The target is large ribosomal subunit protein bL17 from Methylacidiphilum infernorum: MRHQKRTHKLGRDTQHRSALIANLAKELIEHKRIKTTLIKAKALRPFAEKLITLAKKGTLHARRLVVRKIHSKKAARLLFKEIAPQMQGRIGGYVRIYKMGNRLSDGAKMALIEWTEGQVPVENQKAQKAE

The starting design is an 82-residue minibinder: PPEVFDRIEVQEADIDYFTFIADGENYTVYPIYDENDDDDEDDDSDEDEYLGTVVFPDGERRLYSVKLSFEGGKDIVSPVLQ

The site is a mostly helical stretch of the target from Gly58 to Lys81. It is rich in positive charge, from Arg63, Arg64, Arg68, Lys69, Lys73, Arg77 and Lys81, and offers nonpolar surface at Leu60, Val67, Ala76 and Phe80. All structures and binding effects described here are computed, and none has been measured. Each step mutates the parent sequence, meaning the best design so far, and is compared with it.

In the first step, the binder with Y33N and F70S is predicted to underperform the parent sequence. In the parent, loop residue Tyr33 lies against target Arg64, Val67 and Lys73, while Phe70, on strand 5, rests on target Thr59. Both mutations trade an aromatic ring for a small polar group, which probably costs packing. The variant cannot be placed reliably on the target, and the two effects cannot be separated.

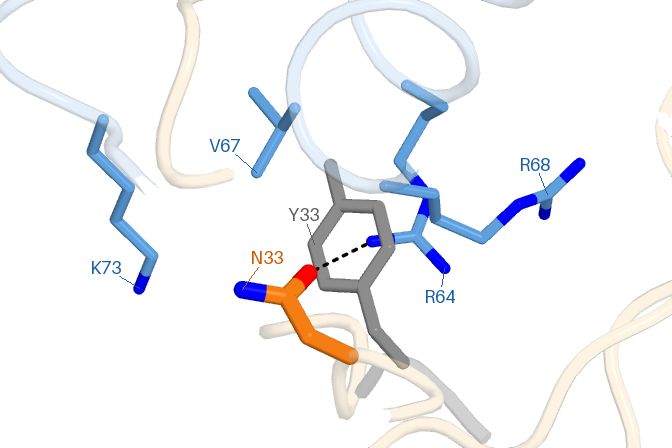
Binder mutation Y33N, with the old side chain gray, the new one orange, and target Arg64, Val67, Arg68 and Lys73 blue. These views use one predicted model apiece and draw its polar contacts as dashes; the text follows the consensus of the predictions, so the two can differ.

Carrying D37E, the modelled complex appears more stable than that of the parent sequence. Asp37, in a binder loop, forms a salt bridge with target Arg64. Glu37 keeps that bridge and also pairs with and packs against target Arg68, probably because its extra methylene lets the same charge reach farther. Elsewhere, binder Asp75 gains contact with target Thr59. D37E is carried forward.

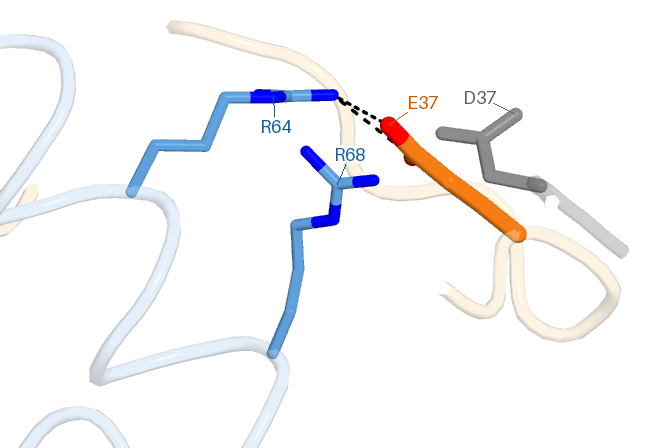
Binder mutation D37E with target Arg64 and Arg68.

Predicted binding after D48E is worse than that of the parent sequence. Asp48, on binder strand 4, packs against and hydrogen bonds to target His61 and forms a salt bridge with target Arg68. The variant has no dependable bound structure, but since the charge is unchanged, the longer side chain may simply fit this position less well.

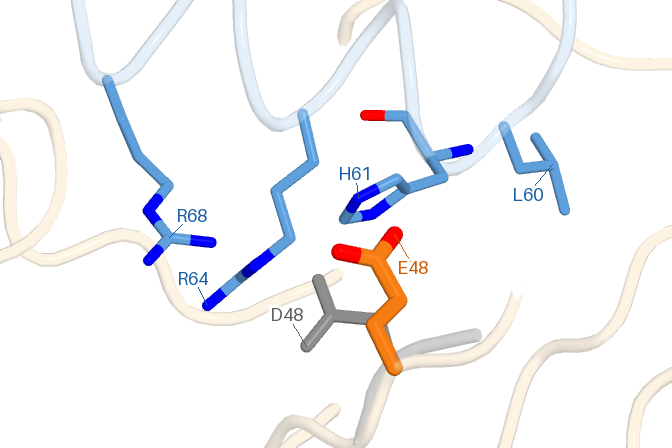
D48E laid onto the parent's pose, with target Leu60, His61, Arg64 and Arg68.

If you make D14N and D40Y in this binder, predicted binding goes down sharply. Both lie in loops. Asp14 pairs with target Arg77 and Lys81, whereas Asp40 has no lasting target contact. Removing negative charge opposite a basic site is a plausible cause, but the variant's placement is uncertain, and the bulky tyrosine could also contribute.

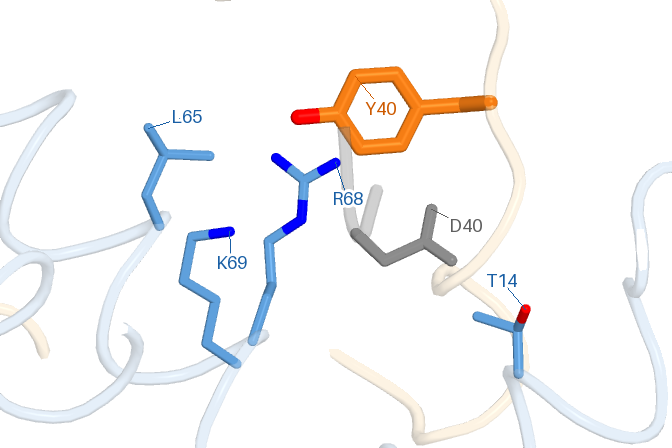
D40Y laid onto the parent's pose, with target Thr14, Leu65, Arg68 and Lys69.

It seems that I15F and Y33W, placed together in the parent sequence, are about neutral for predicted binding. Binder loop residue Ile15 sits among target Arg63, Lys73, Ala76, Arg77 and Phe80, and Phe15 keeps these neighbors and adds Val67. Trp33 stays on target Arg64 but exchanges Val67 and Lys73 for Leu60.

The binder also shifts. Its Ala13 meets target Leu60, and its Asp14 and Asp16 gain salt bridges to target Arg63 and Lys73, respectively. Meanwhile its Val10 leaves Leu60, and its Ile32 and Ser45 lose backbone hydrogen bonds to target Arg64 and His61. Gains and losses may cancel, and the parent is kept.

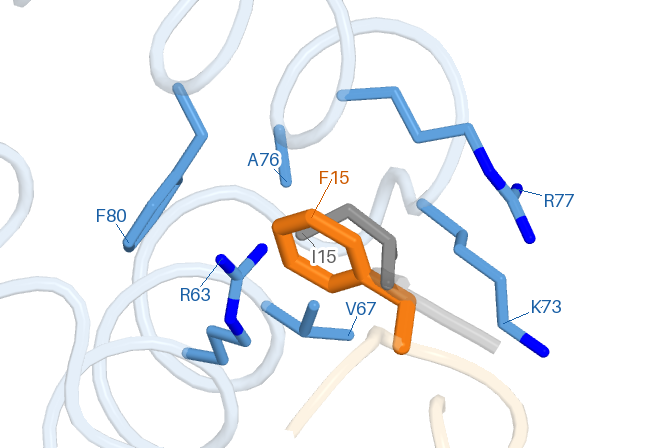
Binder mutation I15F with target Arg63, Val67, Lys73, Ala76, Arg77 and Phe80.

A13L is predicted to be strongly unfavorable for binding. Ala13, on binder strand 1, only grazes target Leu60 and Arg63. Light contact need not mean spare room, and a branched leucine may crowd this spot, although there is no trustworthy model of the variant complex to confirm a clash.

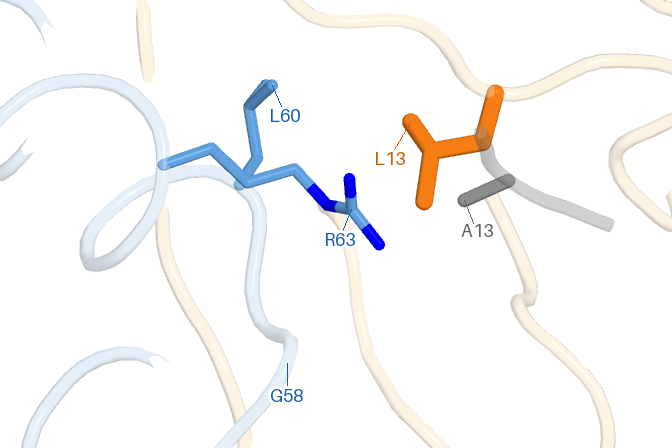
Binder mutation A13L with target Gly58, Leu60 and Arg63.

The binder with F70D is expected to underperform the parent sequence. The mutation replaces the ring that covers target Thr59 with a short, charged side chain. Its new contacts are unresolved, but the result suggests that packing matters more here than added negative charge, consistent with the earlier variant containing Ser70.

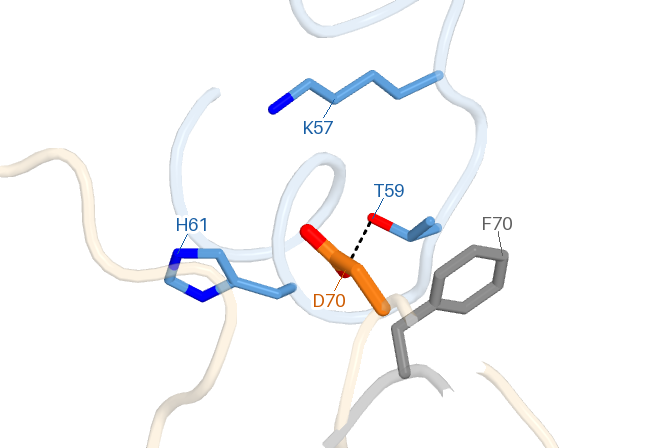
Binder mutation F70D with target Lys57, Thr59 and His61.

Carrying E37I and D38E, the complex is predicted to be less stable than that of the parent sequence. Isoleucine cannot form the salt bridges that binder Glu37 makes with target Arg64 and Arg68. Its loop neighbor Asp38 only brushes Arg68, so position 37 is the likelier cause, though the mutations are not separated and the binding mode is unclear.

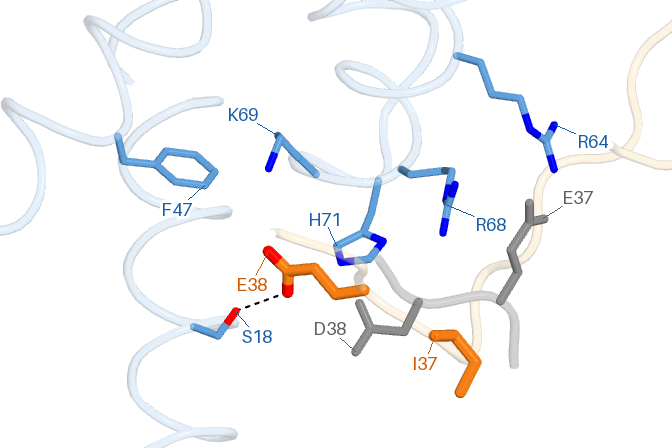
Binder mutations E37I and D38E with target Ser18, Phe47, Arg64, Arg68, Lys69 and His71.

Computed binding after E47D and P57E is worse than that of the parent sequence. Glu47, on binder strand 4, scarcely reaches target His61, and loop residue Pro57 makes no persistent contact with the target. The variant cannot be positioned with confidence, and the contacts do not explain the loss.

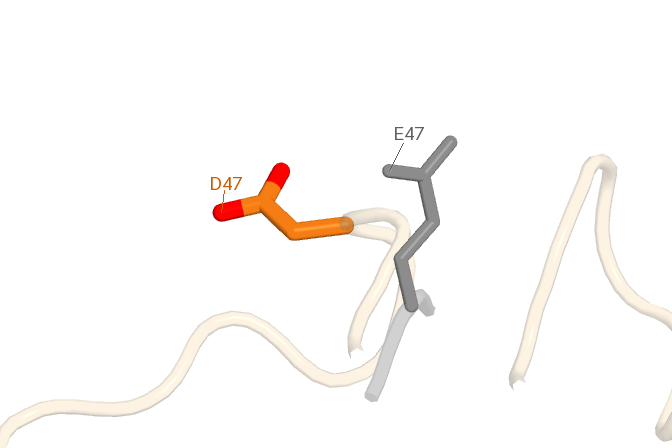
E47D laid onto the parent's pose, with no target residue close enough to be drawn.

If you make E37H in this binder, predicted binding falls steeply. Histidine is mostly uncharged near neutral pH and cannot replace a carboxylate beside target Arg64 and Arg68. No reliable complex emerges, but this single mutation supports the inference that binder position 37 benefits from negative charge.

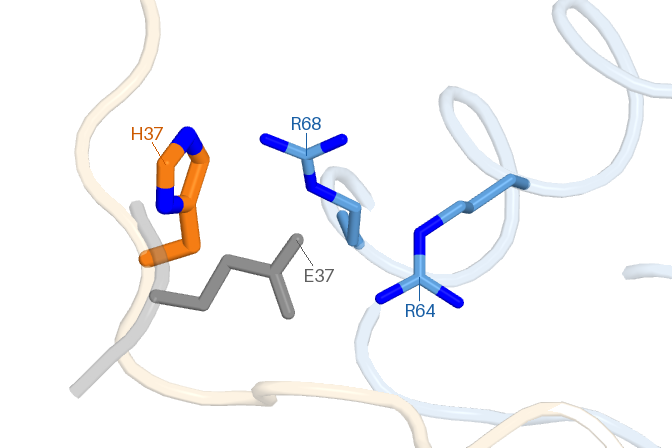
E37H laid onto the parent's pose, with target Arg64 and Arg68.

It seems that D48L, when placed in the parent sequence, is unfavorable to predicted binding. Leucine branches as aspartate does, but its side chain can neither hydrogen bond to target His61 nor pair with target Arg68. Where it settles is uncertain. Taken with D48E, the result suggests that both charge and short length matter here.

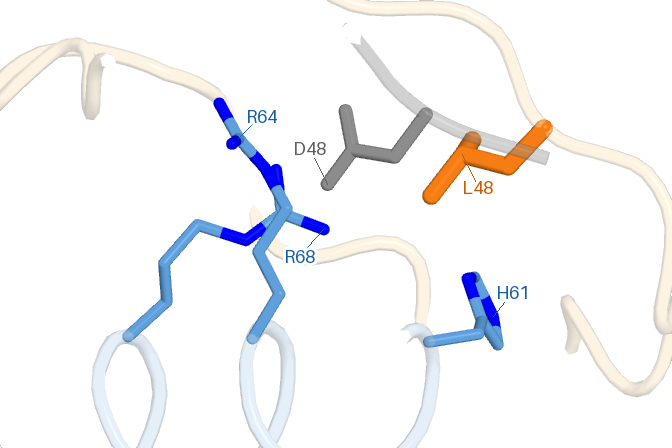
Binder mutation D48L with target His61, Arg64 and Arg68.

Y50E is computed to be highly unfavorable for binding. Tyr50, on binder strand 4, lies against target Arg64. Glutamate might seem a natural partner for arginine, but an aromatic ring offers a broad face for packing and cation–π attraction. Losing that face may explain the result, although the variant's bound geometry is undetermined.

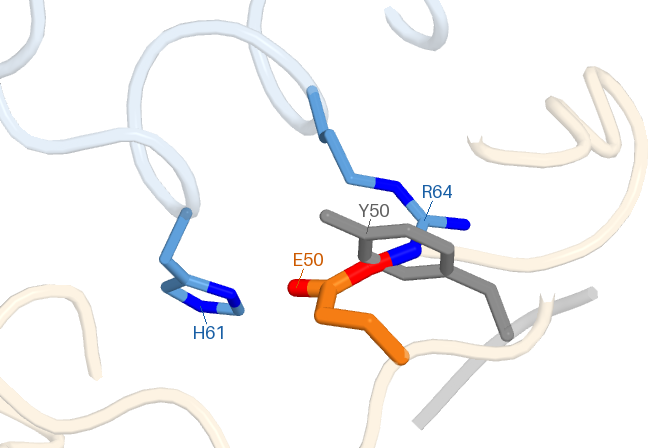
Binder mutation Y50E with target His61 and Arg64.

The binder with F18M and Y33A is predicted to underperform the parent sequence by a wide margin. Phe18, on binder strand 2, contacts target Leu60, and methionine is a more flexible substitute. Ala33 lacks the ring that spans target Arg64, Val67 and Lys73. Lost packing is a likely cause, but the variant has no clear placement, and neither mutation can be blamed alone.

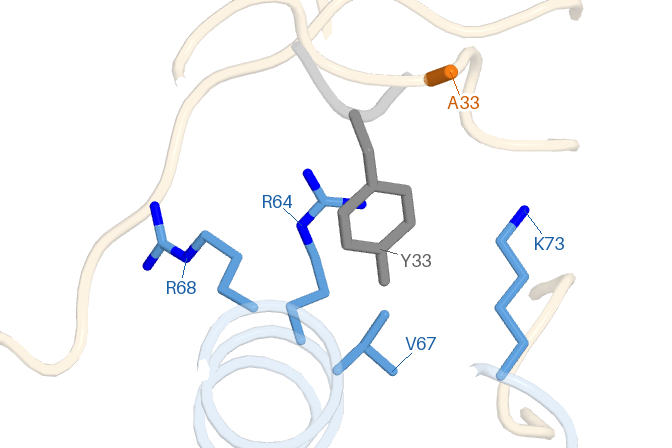
Binder mutation Y33A with target Arg64, Val67, Arg68 and Lys73.

Carrying I32E and Y50F, the modelled complex appears far more stable than that of the parent sequence. Local contacts change little: binder loop residue 32 keeps its backbone hydrogen bond to target Arg64, and Phe50 rests on that arginine as tyrosine does. The binder shifts, however. Its Ala13 now packs against target Leu60 and makes a backbone hydrogen bond to target Arg63, which also pairs with binder Asp14. Binder Val10 leaves Leu60, and binder Asp48 loses its hold on target His61.

The added acid may suit the basic site, and removing the hydroxyl may ease the shift, but neither effect is isolated. Both mutations are carried forward.

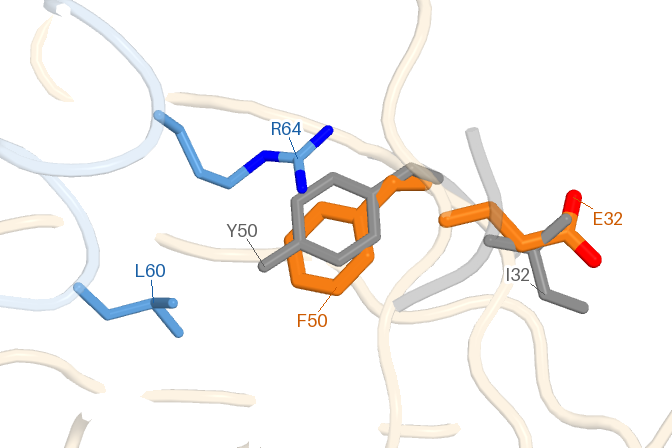
Y50F and I32E, with the old binder laid onto the new pose beside target Leu60 and Arg64.

Predicted binding after D14P and E37F is far worse than that of the parent sequence. Binder Asp14 now bridges target Arg63 and Lys81, whereas Pro14 only skims Arg63. Phe37 retains the packing of Glu37 against target Arg68 but loses its backbone hydrogen bond to target His71. As the binder moves, its Glu35 also leaves His71, and its Asp16 loses a salt bridge to target Lys73. Lost charge and proline's restricted backbone may both contribute.

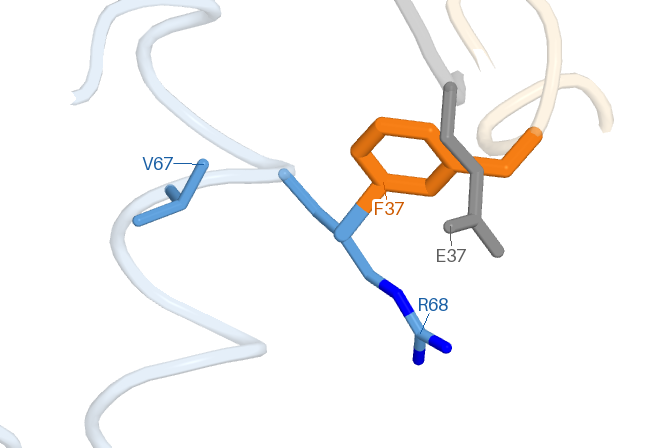
Binder mutation E37F with target Val67 and Arg68.

If you make D75L in this binder, computed binding drops greatly. Asp75, on strand 6, lies against target Thr59 and Leu60 and hydrogen bonds to the target backbone at Leu60 and His61. Leu75 merely packs against target Gly58 and Thr59, and the binder sits in a different pose. The lost hydrogen bonds probably help fix the parent's orientation.

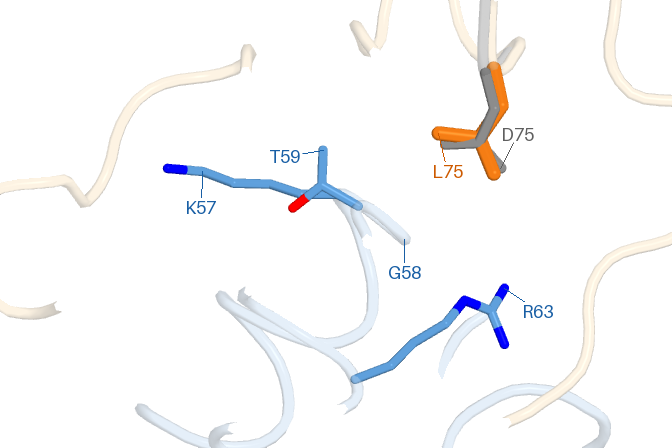
D75L, with the old binder laid onto the new pose beside target Lys57, Gly58, Thr59 and Arg63.

It seems that D14E and D43E, when placed in the parent sequence, are favorable to predicted binding. Binder Glu14 keeps the salt bridge to target Arg63 but gives up the one to Lys81, and binder loop residue 43 has no steady contact before or after. The contacts do not explain the gain, and neither mutation can claim it alone. Both are carried forward.

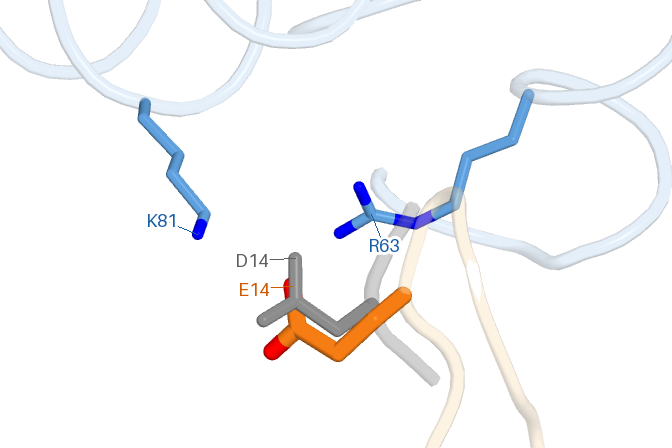
Binder mutation D14E with target Arg63 and Lys81.

E14Q is predicted to be unfavorable for binding. Glutamine is about the size of glutamate but uncharged, and the salt bridge to target Arg63 dwindles to a glancing contact. Binder Ile15 gains packing on target Val67, while binder Asp48 loses packing on target Arg64. This points to a role for charge at position 14, in keeping with the asparagine and proline variants. The parent sequence is kept.

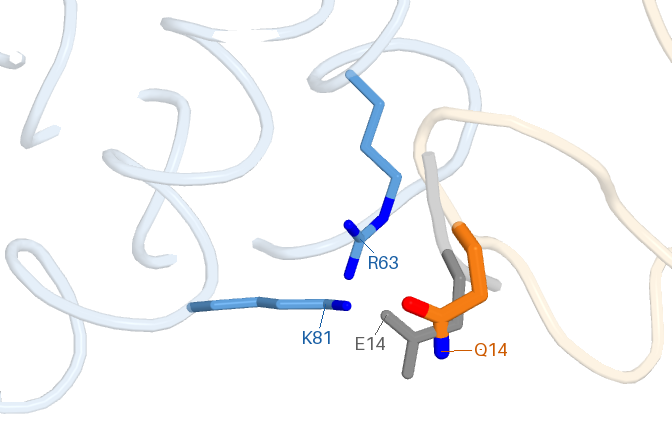
Binder mutation E14Q with target Arg63 and Lys81.

The best design overall carries D14E, I32E, D37E, D43E and Y50F. It is predicted to bind far better than the starting design, and its interface is modelled with confidence. Its sequence is: PPEVFDRIEVQEAEIDYFTFIADGENYTVYPEYDENEDDDEDEDSDEDEFLGTVVFPDGERRLYSVKLSFEGGKDIVSPVLQ

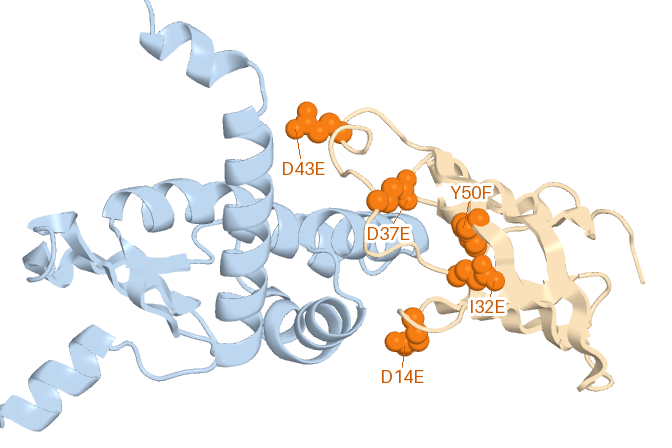
The whole final complex, with the target pale blue, the binder pale orange, and side chains that differ from the start as orange spheres.

Against this target, the predictions favor well-placed acids around a set of nonpolar contacts. Binder Glu14 pairs with target Arg63, binder Asp16 with target Lys73 and Arg77, and binder Asp48 with target Arg64 and Arg68, while binder Asp75 holds the target backbone at Leu60 and His61. Length matters as well as charge. Aspartate is preferred at binder position 48 and glutamate at 37, although Glu37 is not among the steady contacts of the final model.

For packing, the predictions favor keeping aromatic rings on the binder: Phe18 against target Leu60, Tyr33 and Phe50 against target Arg64, and Phe70 against target Thr59 and His61. The evidence at positions 18 and 33 comes only from paired mutations. A hydrophobic residue at binder position 15 covers the patch around target Ala76 and Phe80, and a small alanine suits position 13. The changes to avoid are removing the acids at 14, 37, 48 or 75, adding bulk at 13, and replacing the rings at 50 or 70 with acids, even opposite so positive a surface.